Biochemist: The target is a laminin G domain-containing protein from Capitella teleta: MASAYLLLVLMISQVQGGPNGEEPVDTVGNDNDEEVDWCSAPMTVGKVFTGRRIVDRVIFEDFEDEILFAKIGFTADGEEFMLTPRRYGNSSRLLVQQGYVEPGNEAHRYISEPLSTDGIRIEIVDNFLTIFNGTTTDSAAAFIHTNESVSGRFRLLDVTTYITNLTMKIPCKGWY

The starting minibinder is: NERRRRFRRRLQRLMRLLKEDIARLAREVKRDDTPRSRYRLQSAQYDLLDAIRDDLAFRRRYR

Computed backbone of the complex, before any changes:
Amino acid sequence: MASAYLLLVLMISQVQGGPNGEEPVDTVGNDNDEEVDWCSAPMTVGKVFTGRRIVDRVIFEDFEDEILFAKIGFTADGEEFMLTPRRYGNSSRLLVQQGYVEPGNEAHRYISEPLSTDGIRIEIVDNFLTIFNGTTTDSAAAFIHTNESVSGRFRLLDVTTYITNLTMKIPCKGWY
Amino acid sequence: NERRRRFRRRLQRLMRLLKEDIARLAREVKRDDTPRSRYRLQSAQYDLLDAIRDDLAFRRRYR
Repeated sequence: MASAYLLLVLMISQVQGGPNGEEPVDTVGNDNDEEVDWCSAPMTVGKVFTGRRIVDRVIFEDFEDEILFAKIGFTADGEEFMLTPRRYGNSSRLLVQQGYVEPGNEAHRYISEPLSTDGIRIEIVDNFLTIFNGTTTDSAAAFIHTNESVSGRFRLLDVTTYITNLTMKIPCKGWY
Repeated sequence: NERRRRFRRRLQRLMRLLKEDIARLAREVKRDDTPRSRYRLQSAQYDLLDAIRDDLAFRRRYR
């Protein structure tokens, strides 16, 4: 819990939109989406978010372009994941890279079916880390990872967007 | 042709931003040289090469 204040300070110092422009929309927070009090921060092309938030879900939405290129780093279950929604031919797909890789070695790589522009949702429930092709749990899963030691939360690392502005949303309980 | 011009502008912007990332990540490797920091740098370098390849393919198709 000592890191709650530190994480809030880091978020404010790394995300200009949150404390400067938009106030979070406050509602009573719960475990399901209808009762979640979402806090949002605009992610501007070329800016790197390095806030290191610990959350159980995050949404990236409000894409201004059908062509995606972003890098979303996080750790879960002691492993580093790098998500890269990016162009593959005529569509955008999600590249998922899992694990640490030394030069010359391959990471575990997975390329999803074509993405929509509705958004991307990352969520942990029980032992499942799911990345959705969309902002709701009704969306198709783009990637599923399961491990008995998944802690029910993950830590965001660096988030960068290269082609389209977007909005990052997390439960306000995860802001500090 | 507006769609084509918009796509080209976005590719150029992507390449510029990836070059900036590579510079930042190179400084991180210099500061803290680990398998993780080296991997991040290498990944950005491959992403830039892919973007350059896409730009070249686009130029050949739509001069």

Structural biologist: Every structure and outcome here comes from computational prediction, not measurement.

Biochemist: What do the binder swaps L17Y, Y39R, A44T and D54Y do? The original residues meet target Tyr162, Gln97 and Val101, Lys71 (faintly), and Arg87, respectively.

Structural biologist: Predicted affinity rises sharply, making this the incumbent, the design that later swaps build on. On the target, Val45 gains contact with binder Tyr17, Glu80 salt-bridges binder Arg39, and Lys71 and the Tyr88 backbone hydrogen-bond to binder Thr44 and Tyr54. Any of these could contribute.

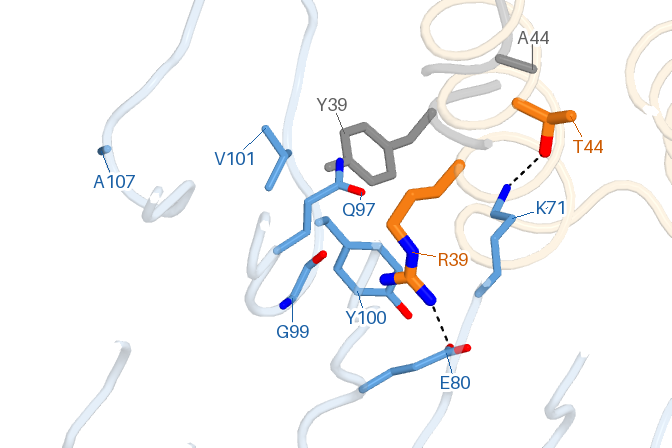
Y39R and A44T, with old side chains gray, new ones orange, and target residues including Lys71, Glu80 and Tyr100 blue. These views use one predicted model apiece and draw its polar contacts as dashes; the text follows the consensus of the predictions, so the two can differ.

Biochemist: And L18A, where the leucine rests against target Tyr162?

Structural biologist: Predicted binding is greatly reduced. No reliable pose emerges, but alanine is probably too short to support that ring.

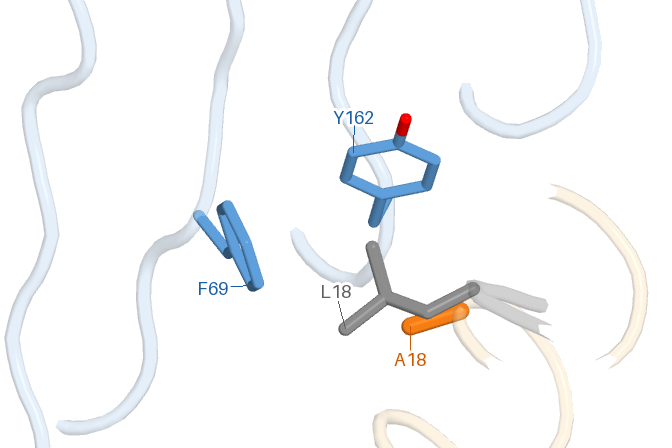
L18A beside target Phe69 and Tyr162.

Biochemist: What about Y17V with Y54R? The first tyrosine touches target Val45 and Tyr162, the second Tyr88.

Structural biologist: The modelled interaction gets much weaker, and the binder cannot be placed confidently. Losing either ring's packing could be responsible.

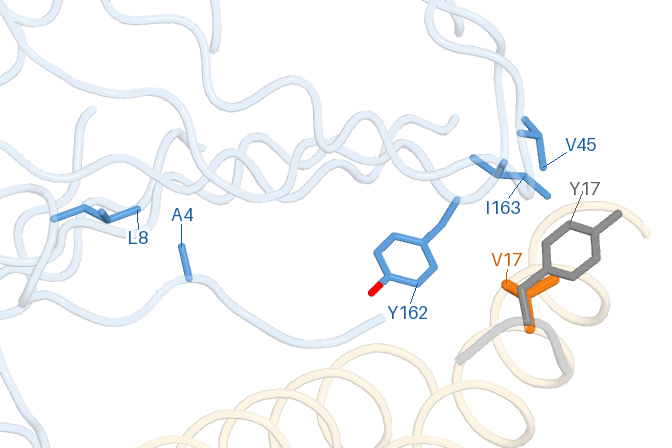
Y17V near target Val45 and Tyr162.

Biochemist: And F7L with Y54W? Both original rings contact target Tyr88, and the phenylalanine also meets Glu66 and Ile67.

Structural biologist: Predicted affinity falls steeply. The pose shifts, with leucine keeping only target Glu66 and tryptophan touching Tyr88 and Ser91. Lost hydrophobic packing or added bulk may be the cause.

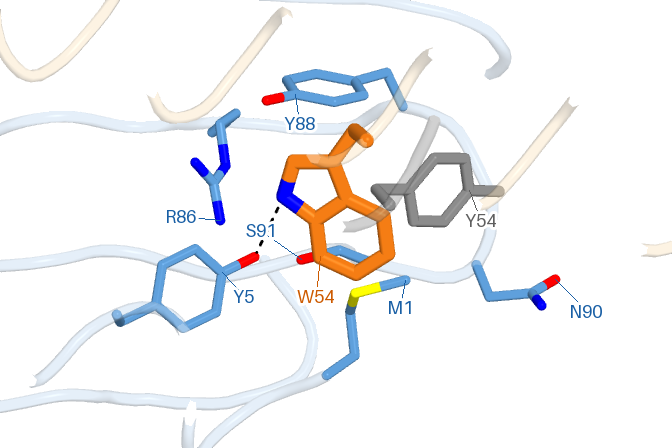
Y54W near target Tyr88 and Ser91.

Biochemist: How about R13I and Y17N? The arginine lies against target Ile163, the tyrosine against Val45 and Tyr162.

Structural biologist: Predicted binding is greatly improved, and both swaps enter the incumbent. Isoleucine keeps the contact with target Ile163, while asparagine hydrogen-bonds to the Tyr162 backbone. A nonpolar partner beside a short polar one plausibly suits this loop, though their effects aren't separated.

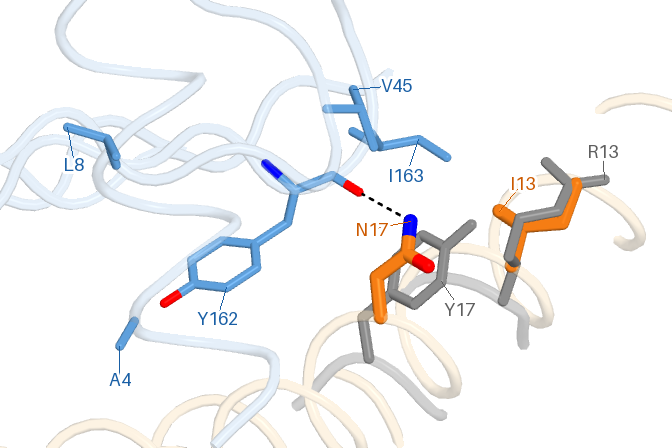
Y17N and R13I beside target Tyr162 and Ile163.

Biochemist: And L14F with Y54H? The leucine sits among target Phe69, Tyr162 and Ile163, and the tyrosine leans on Tyr88.

Structural biologist: There is a large fall in predicted affinity. Those contacts persist, and phenylalanine even adds target Tyr88, so they don't explain it. Binder Arg40 does lose packing against target Asp158.

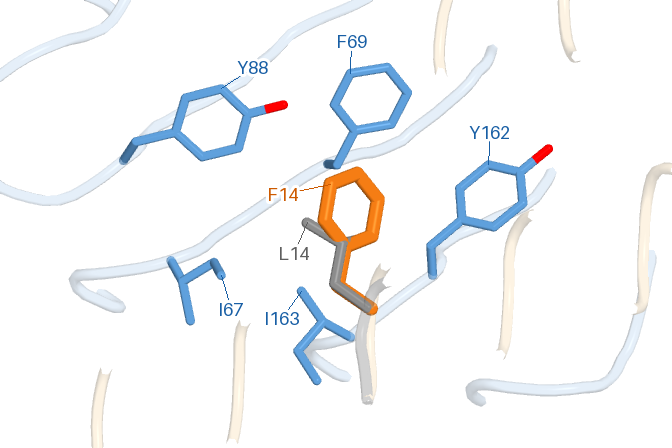
L14F among target Phe69, Tyr88, Tyr162 and Ile163.

Biochemist: What does R10P do? That arginine salt-bridges target Asp65, hydrogen-bonds to Thr164 and lies along Ile67 and Ile163.

Structural biologist: It makes the modelled interaction far weaker. Of those target partners, only Ile67 remains. Proline cannot replace the polar bonds and probably distorts the first helix too.

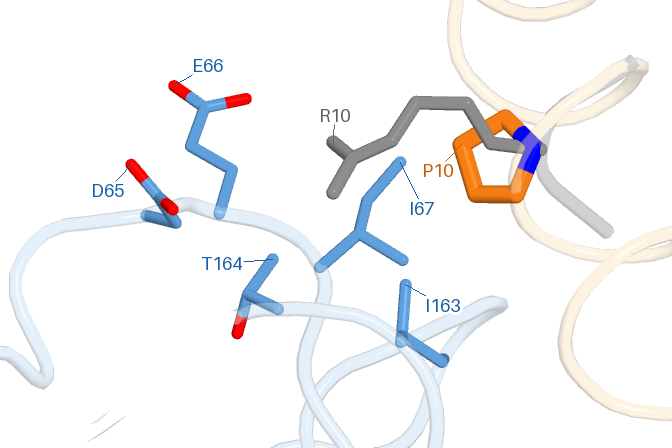
R10P near target Asp65, Ile67 and Thr164.

Biochemist: And R39Y with S43G? The arginine pairs with target Glu80 and touches Tyr100, while the serine hydrogen-bonds to Lys71.

Structural biologist: Predicted binding is essentially unchanged, so the incumbent stays. Tyrosine hydrogen-bonds to target Gln97 and contacts Tyr100 and Val101, while glycine only grazes Lys71. Gains may offset losses.

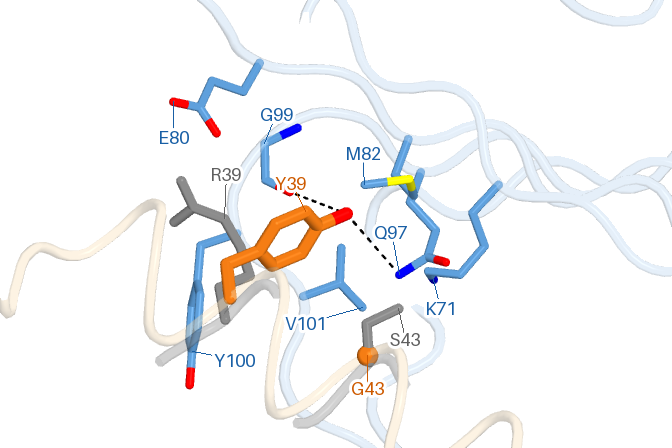
R39Y and S43G near target Lys71, Glu80, Gln97 and Tyr100.

Biochemist: What about L11Y, D21E, R40Y and T44V? On the target, the leucine meets Ile67 and Tyr88, the aspartate hydrogen-bonds to Tyr162, the arginine engages Met82 and Asp158, and the threonine brushes Lys71 and Tyr162.

Structural biologist: Predicted affinity falls a long way. Binder Glu21 lacks the hydrogen bond to target Tyr162, and binder Tyr40 the salt bridge to target Asp158. All four new residues still make packing contacts, so I suspect the polar losses.

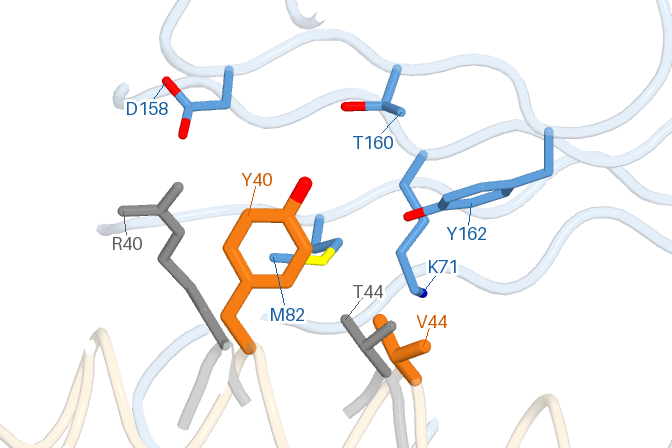
R40Y and T44V near target Lys71, Met82 and Asp158.

Biochemist: And R36Y? The arginine touches target Glu80 and lies near another positive charge, target Arg52.

Structural biologist: The modelled interaction gets stronger, giving a new incumbent. Tyrosine spreads over target Glu80, Met82 and Leu157. Binder Arg40 trades its salt bridge for hydrogen bonds to the backbones of target Lys71 and Asp158. Broader packing and less repulsion probably help.

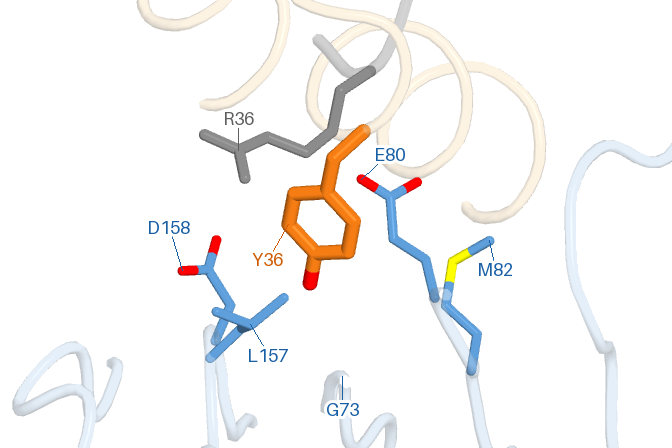
R36Y beside target Glu80, Met82 and Leu157.

Biochemist: What if Y36R replaces that ring while R10K replaces the arginine bonded to target Asp65 and Thr164?

Structural biologist: Predicted binding is reduced. Binder Arg36 salt-bridges target Glu80 but leaves Met82 and Leu157, and the lysine retains only target Ile67. Undoing the previous gain probably costs something, and lysine's charge alone doesn't reproduce arginine's bonds.

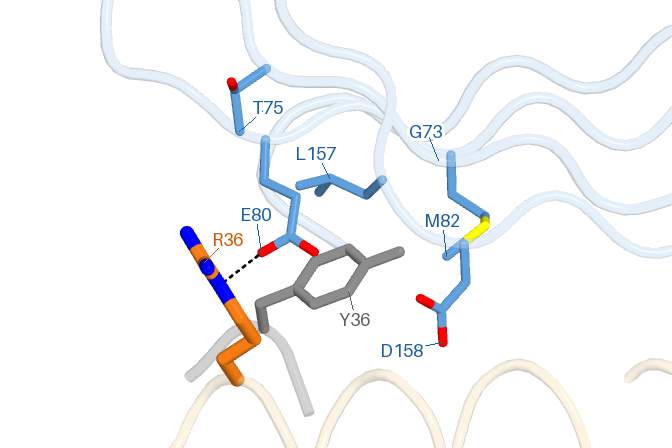
Y36R beside target Glu80, Met82 and Leu157.

Biochemist: And L14T with P35L? The leucine contacts target Phe69, Tyr162 and Ile163, while the proline hardly reaches Glu80.

Structural biologist: This variant has a much weaker modelled interaction. The new leucine finds target Tyr100, but threonine keeps only Phe69. It is likely too small and polar for that hydrophobic cluster, although the swap isn't isolated.

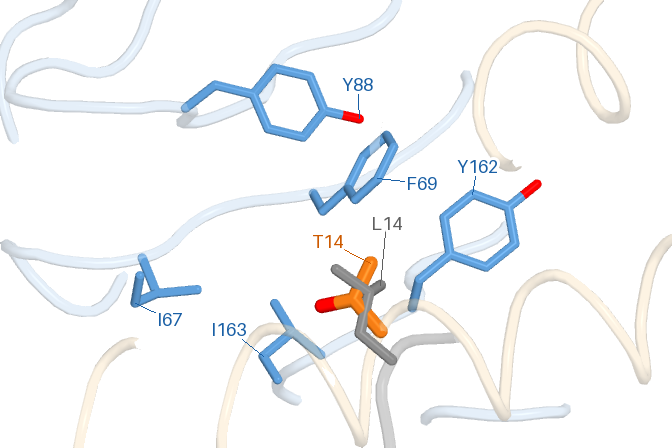
L14T near target Phe69, Tyr162 and Ile163.

Biochemist: How do R10K, R24E, R40K and Y46Q fare? The first arginine bonds to target Asp65 and Thr164, the second meets Val48 and Asp158, and the third Lys71, Met82, Asp158 and Thr160. The tyrosine has no consistent partner.

Structural biologist: Predicted affinity falls. Both lysines lose the arginines' hydrogen bonds, though binder Lys40 salt-bridges target Asp158. Neither glutamate nor glutamine holds a contact. The lost bonds or the charge reversal near target Asp158 could account for it.

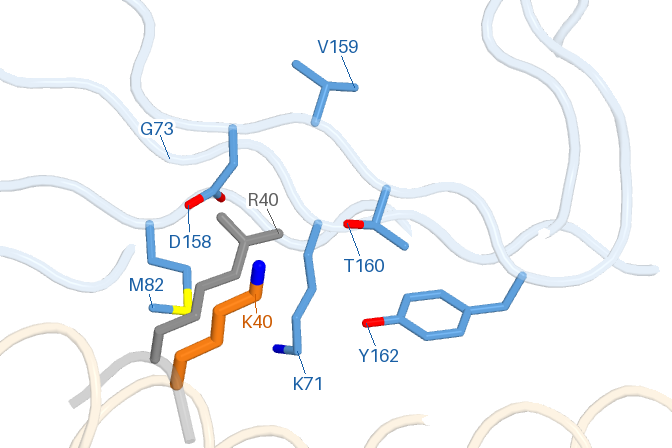
R40K near target Lys71, Met82, Asp158 and Thr160.

Biochemist: And R39Y alone? The arginine now pairs with target Glu80 and touches Met82 and Tyr100.

Structural biologist: Predicted affinity holds about level, so the incumbent keeps arginine. Tyrosine retains target Met82 and Tyr100 and hydrogen-bonds to the Gly99 backbone, apparently compensating for the salt bridge.

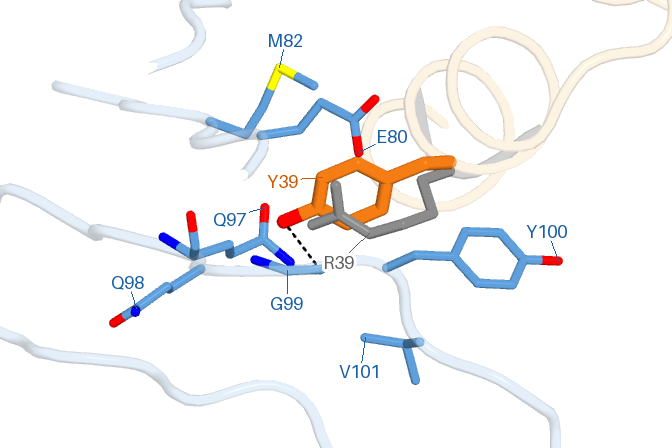
R39Y near target Met82, Gly99 and Tyr100.

Biochemist: What about D21S with D47T? The first aspartate hydrogen-bonds to target Tyr162, while the second salt-bridges Lys71 and touches Phe69.

Structural biologist: Predicted binding is sharply reduced, and the binder shifts. Serine makes no lasting contact, and threonine offers target Lys71 only a hydrogen bond. The aspartates' reach and charge probably matter.

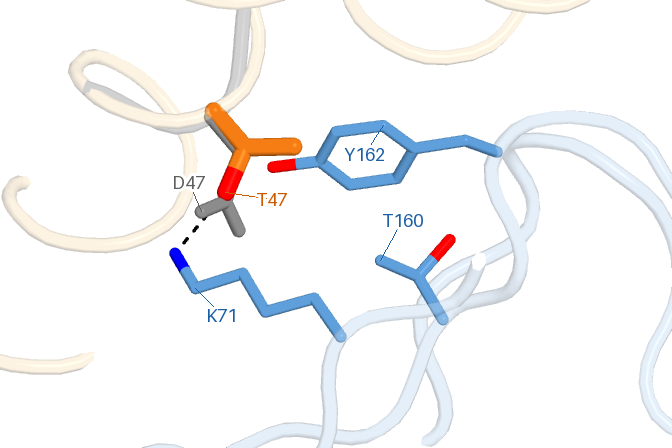
D47T near target Lys71 and Tyr162, with the old binder laid onto the new pose.

Biochemist: And N17E with T44Y? The asparagine bonds to the backbone of target Tyr162, and the threonine skims Lys71 and Tyr162.

Structural biologist: The modelled interaction becomes far weaker, with no dependable pose to inspect. Glutamate cannot donate a hydrogen bond as asparagine can, and tyrosine might crowd the interface, but both explanations are conjecture.

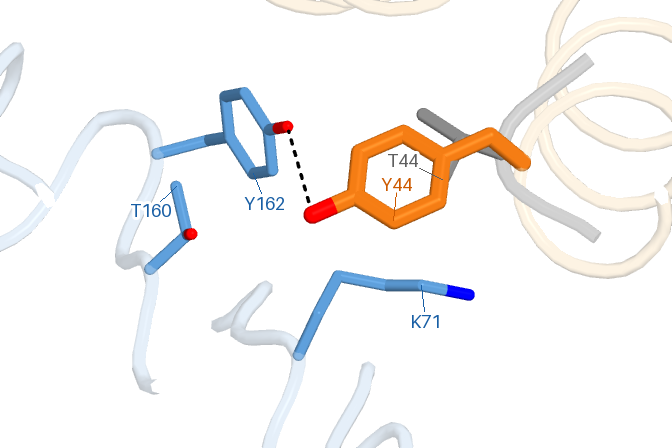
T44Y near target Lys71, Thr160 and Tyr162.

Biochemist: What does D50S do? The aspartate salt-bridges target Arg86 and Arg93 and hydrogen-bonds to Tyr88.

Structural biologist: Predicted affinity falls. Serine manages just a hydrogen bond to target Arg86, suggesting that this basic patch prefers a negative charge.

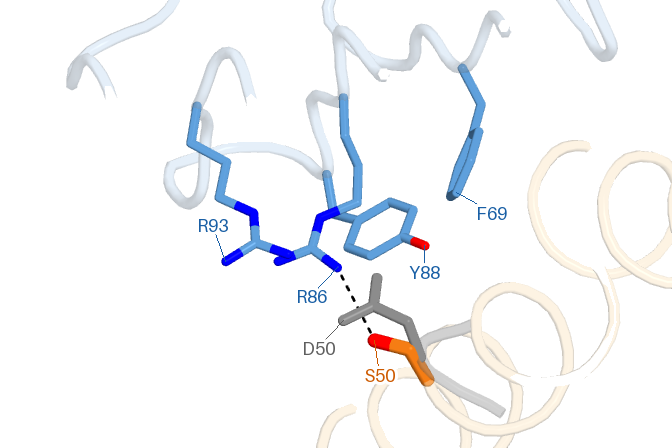
D50S near target Arg86, Tyr88 and Arg93.

Biochemist: Which design comes out best overall?

Structural biologist: The incumbent carrying R13I, L17N, R36Y, Y39R, A44T and D54Y, whose predicted binding is greatly improved over the start: NERRRRFRRRLQILMRNLKEDIARLAREVKRDDTPYSRRRLQSTQYDLLDAIRYDLAFRRRYR

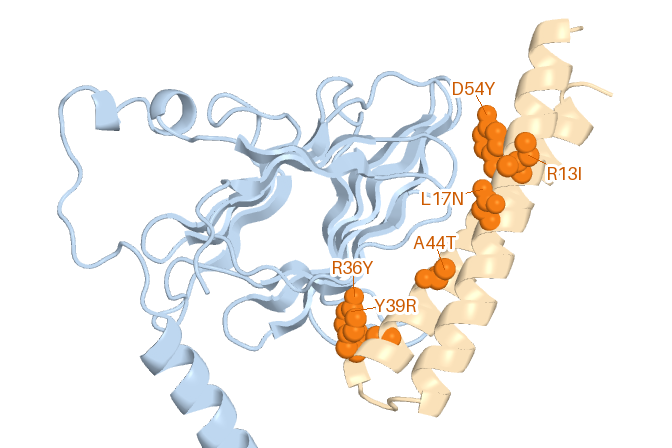
The final complex, with the target pale blue, the binder pale orange and side chains that differ from the start as orange spheres.

Biochemist: So what does this target want from a binder?

Structural biologist: On the first helix, the predictions favor hydrophobic Phe7, Leu11, Ile13, Leu14 and Leu18 covering target Ile67, Phe69, Tyr88, Tyr162 and Ile163. Around them, binder Arg10 bonds to target Asp65 and Thr164, and binder Asn17 and Asp21 to target Tyr162.

On the second helix, they favor Tyr36 over target Met82 and Leu157, binder Arg40 bonding to the target's strands, and binder Tyr54 against target Tyr88. Acids at binder positions 47 and 50 complement target Lys71, Arg86 and Arg93. Binder position 39 accepts arginine or tyrosine.

Single swaps in the binder argue against proline at 10, alanine at 18, arginine at 36 and serine at 50. Combined swaps suggest, less firmly, avoiding a different size at 14, a bulky ring at 44, lysine at 10 or 40, and replacement of the aspartates at 21 and 47.